# Fitting a nanobody to a cupin domain

How does a protein loop bind a pocket in which oily and charged groups sit side by side? Burying nonpolar surface is favorable, but every polar group stripped of water needs a new partner. Our target, a ChrR-like cupin domain-containing protein from Actinomycetes, poses this problem: aromatic and aliphatic side chains share its site with histidines and carboxylates.

Target sequence: MTENSTQPDVQYVNIHDLPHVRHEKESGIRMAALPVTDRARGWILDFFPGTRWPEVDHHAEEEHFYVLSGELIDGDRVHRAGDYVVMAAGTSHQPHTESGASLLVLAIGAPTA

Starting nanobody: QVQLVETGGGLVQPGGSLKLSCAASGSTSRLFGMGWYRQAPGKQRELVATMFVQGLISSEDSVKGRFTISRDNAKNTVYLQMNSLKPEDTAVYYCNAIEFSWSGKQYWGQGTQVTVSS

Predicted starting complex, target first:
């Protein structure tokens, strides 16, 4: 079967216009989903000051995050605004912040056929 | 930790309608999004529609206006109302759920067959 070649659809969002939803177990965390495709999922995570991710987070897929603002304490490392972090599938962490943080998180991987 | 059960598939004539249901059970308080993917024989699985708790809906253009995703939060159930069905909508439809976690962990149902033919 031959398919016509087309340009990909373009989806535009401004993350500041997205409604953010409270994490059910931790009121100091909010999330906003970004448009989903077959190849990647993304979201914004906001941590209010003094907030900890409520449990160890296990990464089934390769994940990237970019610190948009603030700082995130993750074991012995501190991630600051402008830092880009790549976490391989199978890794885990349980980060927290003292001063607050906002992150872009991407889960990378296409659904397997 | 989360189980998804799809119902509502079947055989229908072109132009007909079906309503799919997917009920989530187990550790459902963490679900951030629920939706539907489909896979036709010999093709890759593709997004149909996903609804996040924040109200964002992502859907495939070819189903916009014909398919409507909705959710009953009290029952942790998502629905796909499919109208004006076409033979090209024939596929196995899979329920998908996305966990409210850093990684966005996904859960999949076993699928329900939708067949649109005369």
């Amino acid at each position: 079967m031959t398919e016509n070649s087309t340009q990909p659809d373009v989806q535009y969002v401004n993350i500041h216009d997205l409604p953010h939803v409270r994490h059910e177990k931790e009121s100091g965390i909010r999330m906003a989903a970004l448009p989903v495709t077959d190849r990647a999922r993304g979201w914004i995570l906001d941590f209010f000051p003094g907030t900890r991710w409520p449990e160890v987070d296990h990464h089934a897929e390769e994940e990237h995050f970019y610190v948009l603002s603030g700082e995130l304490i993750d074991g012995d490392r501190v991630h600051r605004a402008g830092d880009y972090v790549v976490m391989a599938a199978g890794t885990s962490h349980q980060p927290h912040t003292e001063s607050g943080a906002s992150l872009l998180v991407l889960a990378i991987g296409a659904p397997t056929a | 930790q989360v189980q998804l059960v799809e119902t509502g598939g079947g055989l229908v004539q072109p132009g007909g309608s079906l309503k799919l249901s997917c009920a989530a059970s187990g550790s459902t308080s963490r679900l951030f999004g629920m939706g539907w993917y489909r896979q036709a024989p010999g093709k890759q699985r593709e997004l149909v529609a996903t609804m996040f708790v924040q109200g964002l809906i992502s859907s495939e253009d070819s189903v916009k206006g014909r398919f409507t995703i909705s959710r009953d939060n009290a029952k942790n159930t998502v629905y796909l109302q499919m109208n004006s069905l076409k033979p090209e909508d024939t596929a196995v439809y899979y329920c998908n759920a996305i966990e409210f976690s850093w990684s966005g962990k996904q859960y999949w149902g076993q699928g329900t067959q939708v067949t649109v033919s005369s």

All structures and binding outcomes here come from computer prediction, not from measurement. Numbering runs sequentially along each chain, without an antibody scheme. The nanobody's binding loops are CDR1, CDR2 and CDR3, and every edit is made in the nanobody.

## W102F

In CDR3, W102 sits among target L45, F47, W53, F65, L72, L103 and their neighbors, and hydrogen-bonds to target E63. The mutant scores far above the starting design and becomes the best design so far.

F102 keeps the packing and a backbone hydrogen bond to target W43, but loses the bond to E63. Binder I98 now rests on target R41, and binder Q106 hydrogen-bonds to target E61. The smaller ring probably fits the pocket more easily, letting the loop settle.

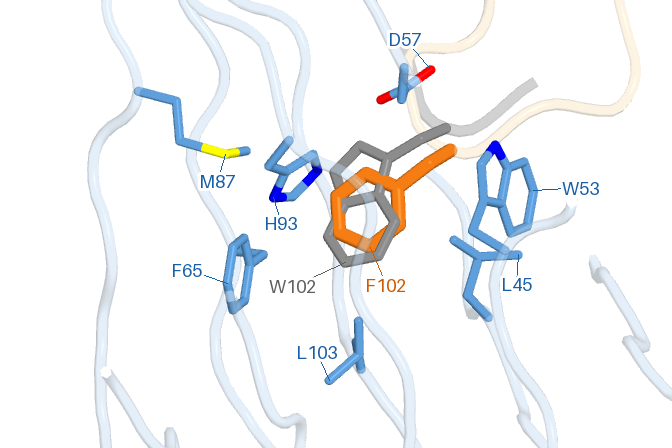
W102F among target L45, W53, F65 and H93, with the old side chain gray, the new one orange and target residues blue. Only one of the repeated predictions is pictured each time, with dashes for its possible hydrogen bonds; only those that persist from model to model count as bonds in the text.

## R30Q

Binder R30, in CDR1, forms a salt bridge with target E55. With glutamine here, the mutant scores about level with the best design so far, and the edit is not kept.

Q30 only grazes target K25. The salt bridge seems to be worth little, perhaps because water competes for both charges.

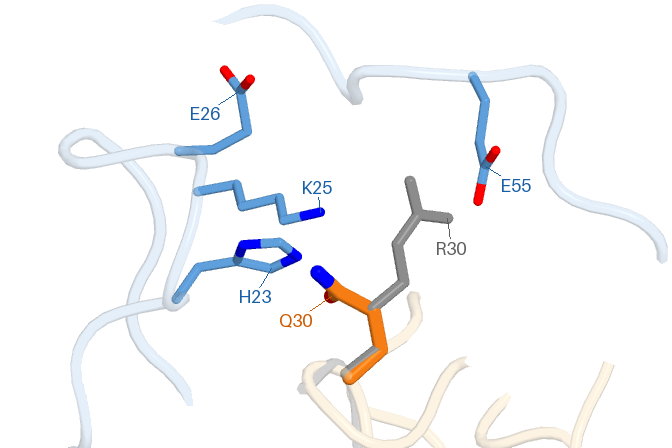
R30Q near target H23, K25, E26 and E55.

## G104F

G104, in CDR3, hydrogen-bonds through its backbone to target R41. Phenylalanine in its place scores below the best design so far.

The ring lies against target R41, W43 and A107, but the backbone bond disappears, as does the packing of binder I98 and Q106 on R41. Added bulk appears to disturb the loop's seating.

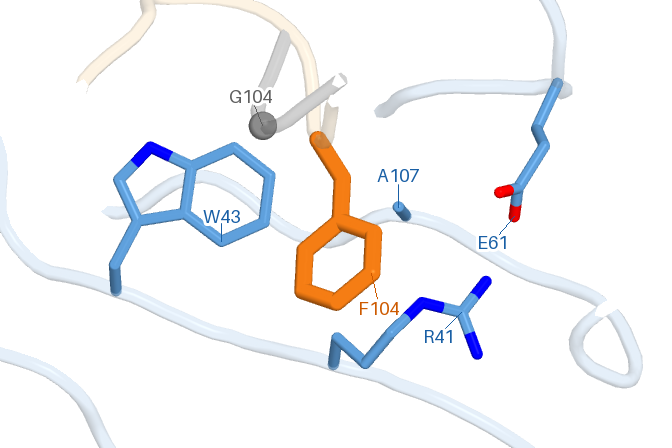
G104F beside target R41, W43, E61 and A107.

## S29R, F102L and G104E

S29, in CDR1, has no lasting target contact, F102 fills the pocket, and G104 bonds to target R41. This mutant falls far below the best design so far, with no reliable placement on the target.

Leucine may underfill the pocket, and glutamate may be repelled by nearby acidic residues, but the three edits cannot be judged separately.

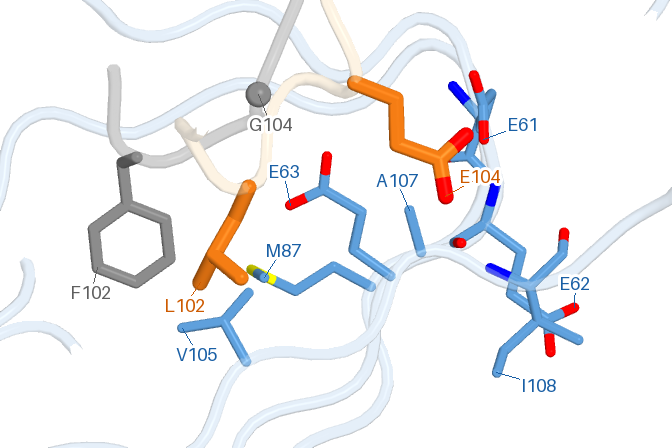
F102L and G104E, overlaid on the earlier design's pose, near target E61, E63, M87 and V105.

## S101Y

S101, in CDR3, brushes target M31, W43, W53 and D57. Tyrosine here scores far below the best design so far, and the predicted binding mode becomes uncertain.

A residue that makes little contact does not necessarily have room to grow. The large ring probably crowds the pocket entrance.

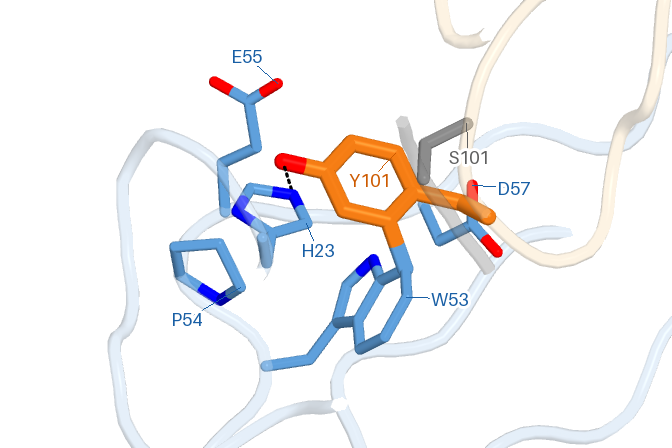
S101Y near target H23, W53, E55 and D57.

## S101L

The same lightly touching serine now becomes leucine. The result is a score below the best design so far.

L101 reaches target H23 and I29, while binder I98 loses target R41 and binder F100 loses target R30. Both this and the tyrosine result suggest that bulk here displaces the loop.

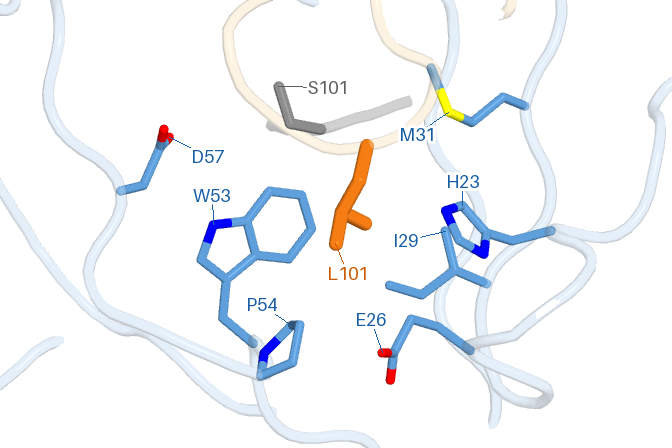
L101, replacing serine, among target H23, I29, M31 and W53.

## F52N

F52, in CDR2, covers target A33 and V36. The asparagine mutant scores far below the best design so far and finds no dependable pose.

A small polar amide is a poor cover for these nonpolar side chains, so this patch likely helps anchor the nanobody.

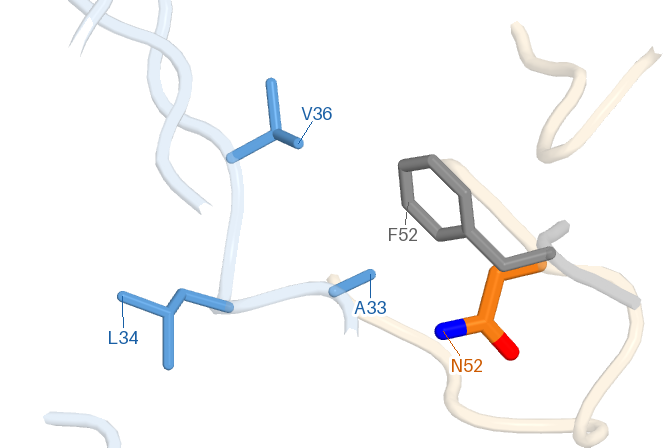
F52N beside target A33, L34 and V36.

## R30K, F52G and F102L

Binder R30 pairs with target E55, F52 covers target A33 and V36, and F102 occupies the pocket. Together the edits score far below the best design so far, leaving the complex poorly defined.

Lysine preserves the charge, but two aromatic rings are gone. Losing F52 could suffice, given F52N, though no edit is isolated.

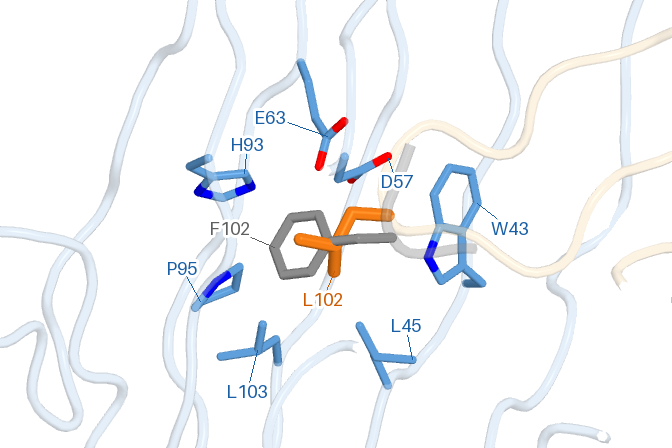
F102L among target W43, L45, H93 and L103.

## T28I, R30Q and F32L

In CDR1, T28 makes no steady contact, R30 pairs with target E55, and F32 lies on target V21, M31, A32 and A33. The mutant scores above the best design so far and takes its place, with all three edits carried forward.

Q30 hydrogen-bonds to the backbone of target R22 and E24. L32 packs on target M31, A33 and W43, while I28 still has no steady partner. Binder S101 gains packing on target W53, and CDR2 gives up a little packing. Since R30Q alone changed little, leucine may let the loop settle where glutamine can reach the backbone, but the credit belongs to the set.

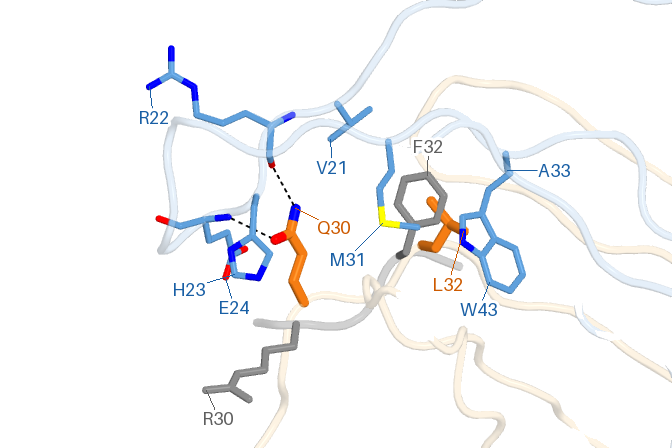
F32L and R30Q near target R22, E24, M31, A33 and W43.

## L32M, Q54S and S103T

L32 touches target M31, A33 and W43. Q54, in CDR2, packs on target P19, A32 and A33 and bonds to the A33 backbone. S103, in CDR3, hydrogen-bonds to target D57. This combination scores below the best design so far.

M32 keeps the same partners, but S54 retains only P19. T103 trades the D57 bonds for packing and a backbone bond to target R41. The lost hydrogen bonds are a plausible cost, although no single edit can be blamed.

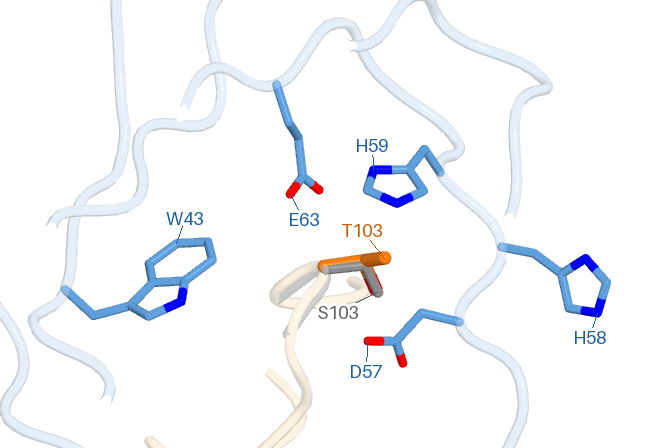
S103T near target D57, H58, H59 and E63.

## Q30K, F100N and G104N

Q30 bonds to the target backbone, G104 bonds to target R41, and CDR3's F100 rests on target V21, R22, H23 and M31. The score drops far below the best design so far, and no convincing complex emerges.

Removing the broad F100 ring could be responsible, as could disturbing either hydrogen-bonding position.

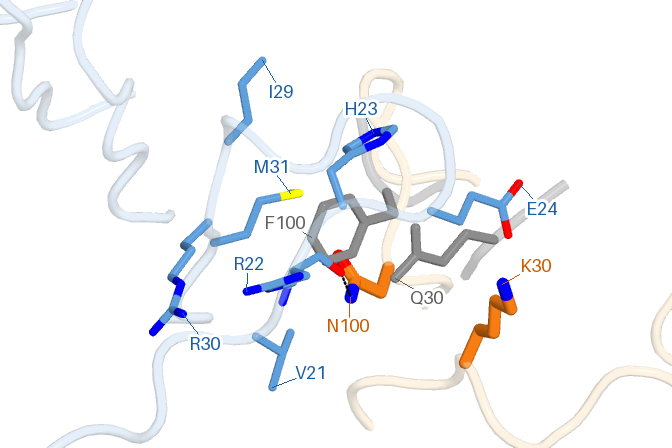
F100N and Q30K near target V21, R22, H23, E24 and M31.

## S58W

S58, in CDR2, hydrogen-bonds to the backbone of target V36. Tryptophan scores below the best design so far.

W58 packs on target L34 and P35, which binder L56 no longer touches. The ring apparently just takes over a neighbor's job while sacrificing a hydrogen bond.

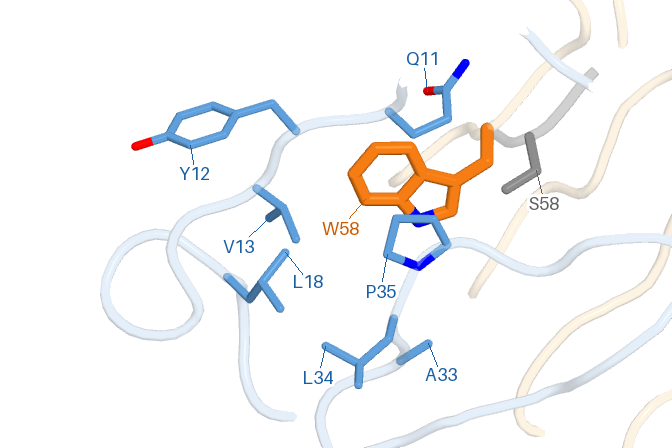
S58W near target A33, L34 and P35.

## L32Q, V53W and S58D

L32 lies against target M31, A33 and W43, V53 of CDR2 touches target V21, and S58 bonds to the target V36 backbone. Far below the best design so far is where this mutant scores, and its position on the target is unresolved.

Polarity in an oily patch, extra bulk and a lost hydroxyl are all possible causes.

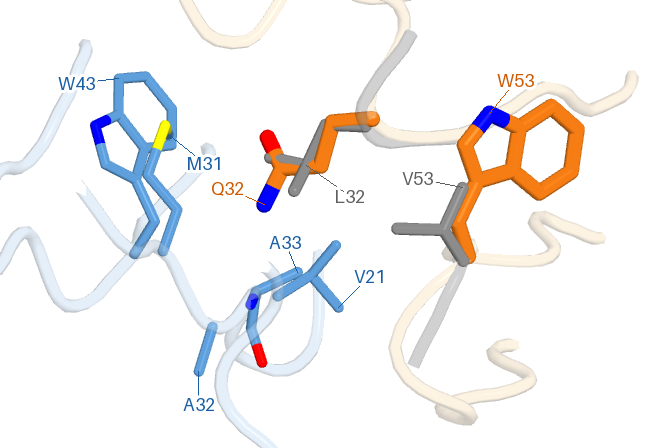
L32Q and V53W, overlaid on the earlier design's pose, near target V21, M31, A33 and W43.

## Q30Y

Q30 packs on target H23 and E24 and bonds to the backbone of target R22 and E24. The tyrosine mutant scores below the best design so far.

Y30 leans on target K25 instead, and binder L56 picks up target N4. These contacts seem not to repay the lost amide hydrogen bonds.

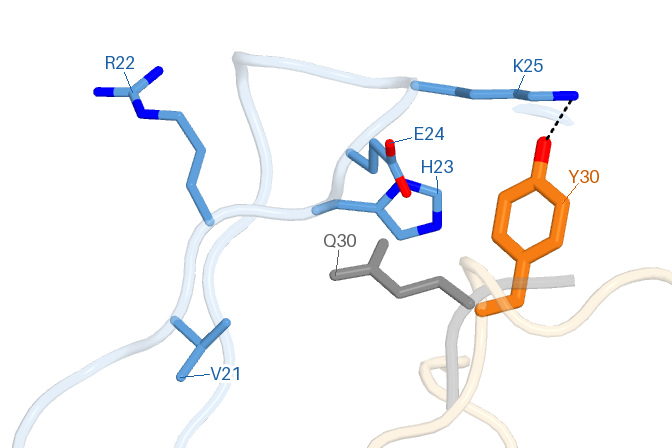
Q30Y beside target R22, H23, E24 and K25.

## L56R, F100H and S101K

L56, in CDR2, covers target L34 and P35, F100 covers target V21 to H23 and M31, and S101 touches target W53. With these edits the design scores far below the best so far and lacks a trustworthy pose.

Two nonpolar contact residues turn polar while position 101 grows, and any of these changes may contribute.

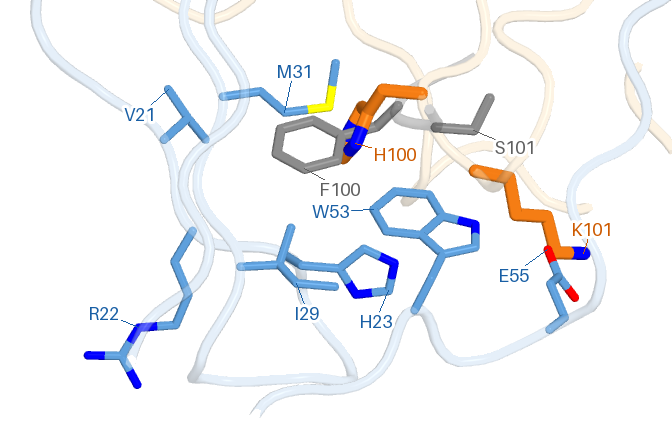
F100H and S101K, overlaid on the earlier design's pose, near target H23, M31, W53 and E55.

## S58I, S59P and S101K

S58 bonds to the target V36 backbone, its neighbor S59 has no regular partner, and S101 touches target W53. The mutant scores below the best design so far.

K101 forms a salt bridge with target E55, I58 touches target P35, and P59 touches target P8. The framework gains contacts with target T6 and Q7. However, the V36 bond is gone, binder L56 leaves target L34 and P35, and binder L32 leaves target A33. These losses probably outweigh the gains.

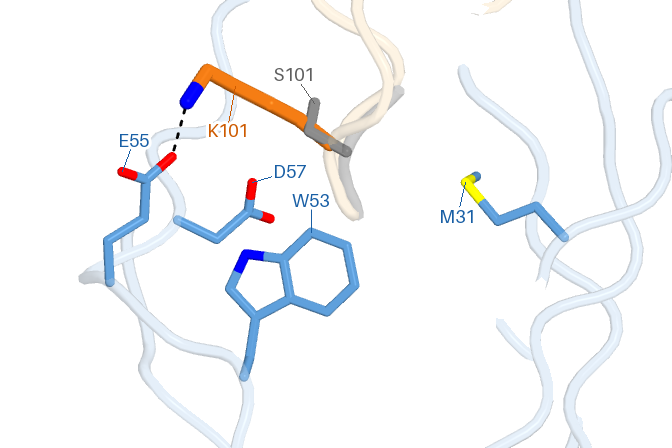
S101K near target M31, W53, E55 and D57.

## What this target asks of a binder

The best design overall carries T28I, R30Q, F32L and W102F. It scores far above the start, and its predicted interface is moderately confident.

Final nanobody: QVQLVETGGGLVQPGGSLKLSCAASGSISQLLGMGWYRQAPGKQRELVATMFVQGLISSEDSVKGRFTISRDNAKNTVYLQMNSLKPEDTAVYYCNAIEFSFSGKQYWGQGTQVTVSS

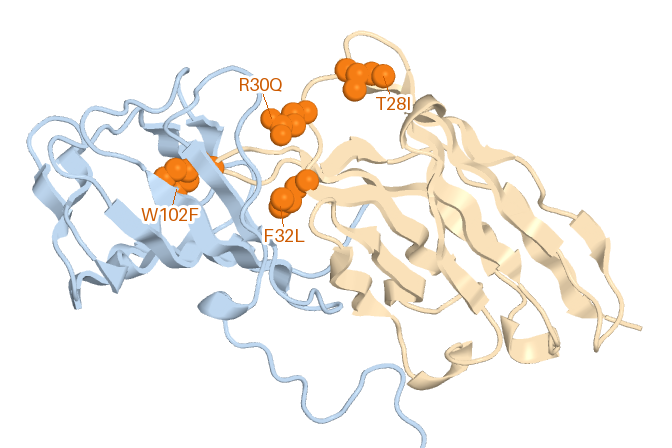
The whole final complex, with the target pale blue, the binder pale orange and side chains that differ from the start as orange spheres.

The predictions favor phenylalanine over tryptophan at binder position 102, in the pocket lined by target L45, F47, W53 and F65. Around it they favor small residues: S101 at the entrance, S103 bonded to target D57, and G104 bonded to target R41.

Outside the pocket, they favor nonpolar cover from binder F52 on target A33 and V36. Binder L32, L56 and F100 appear to serve similarly, though they were changed only in combinations. Neutral polar side chains, binder Q30, Q54 and S58, suit the target's exposed backbone.

The predictions argue against bulk at binder positions 101 and 104, a small polar residue at 52, and trading the hydrogen bonds at 30 or 58 for aromatic packing. A salt bridge to target E55 shows no clear predicted benefit.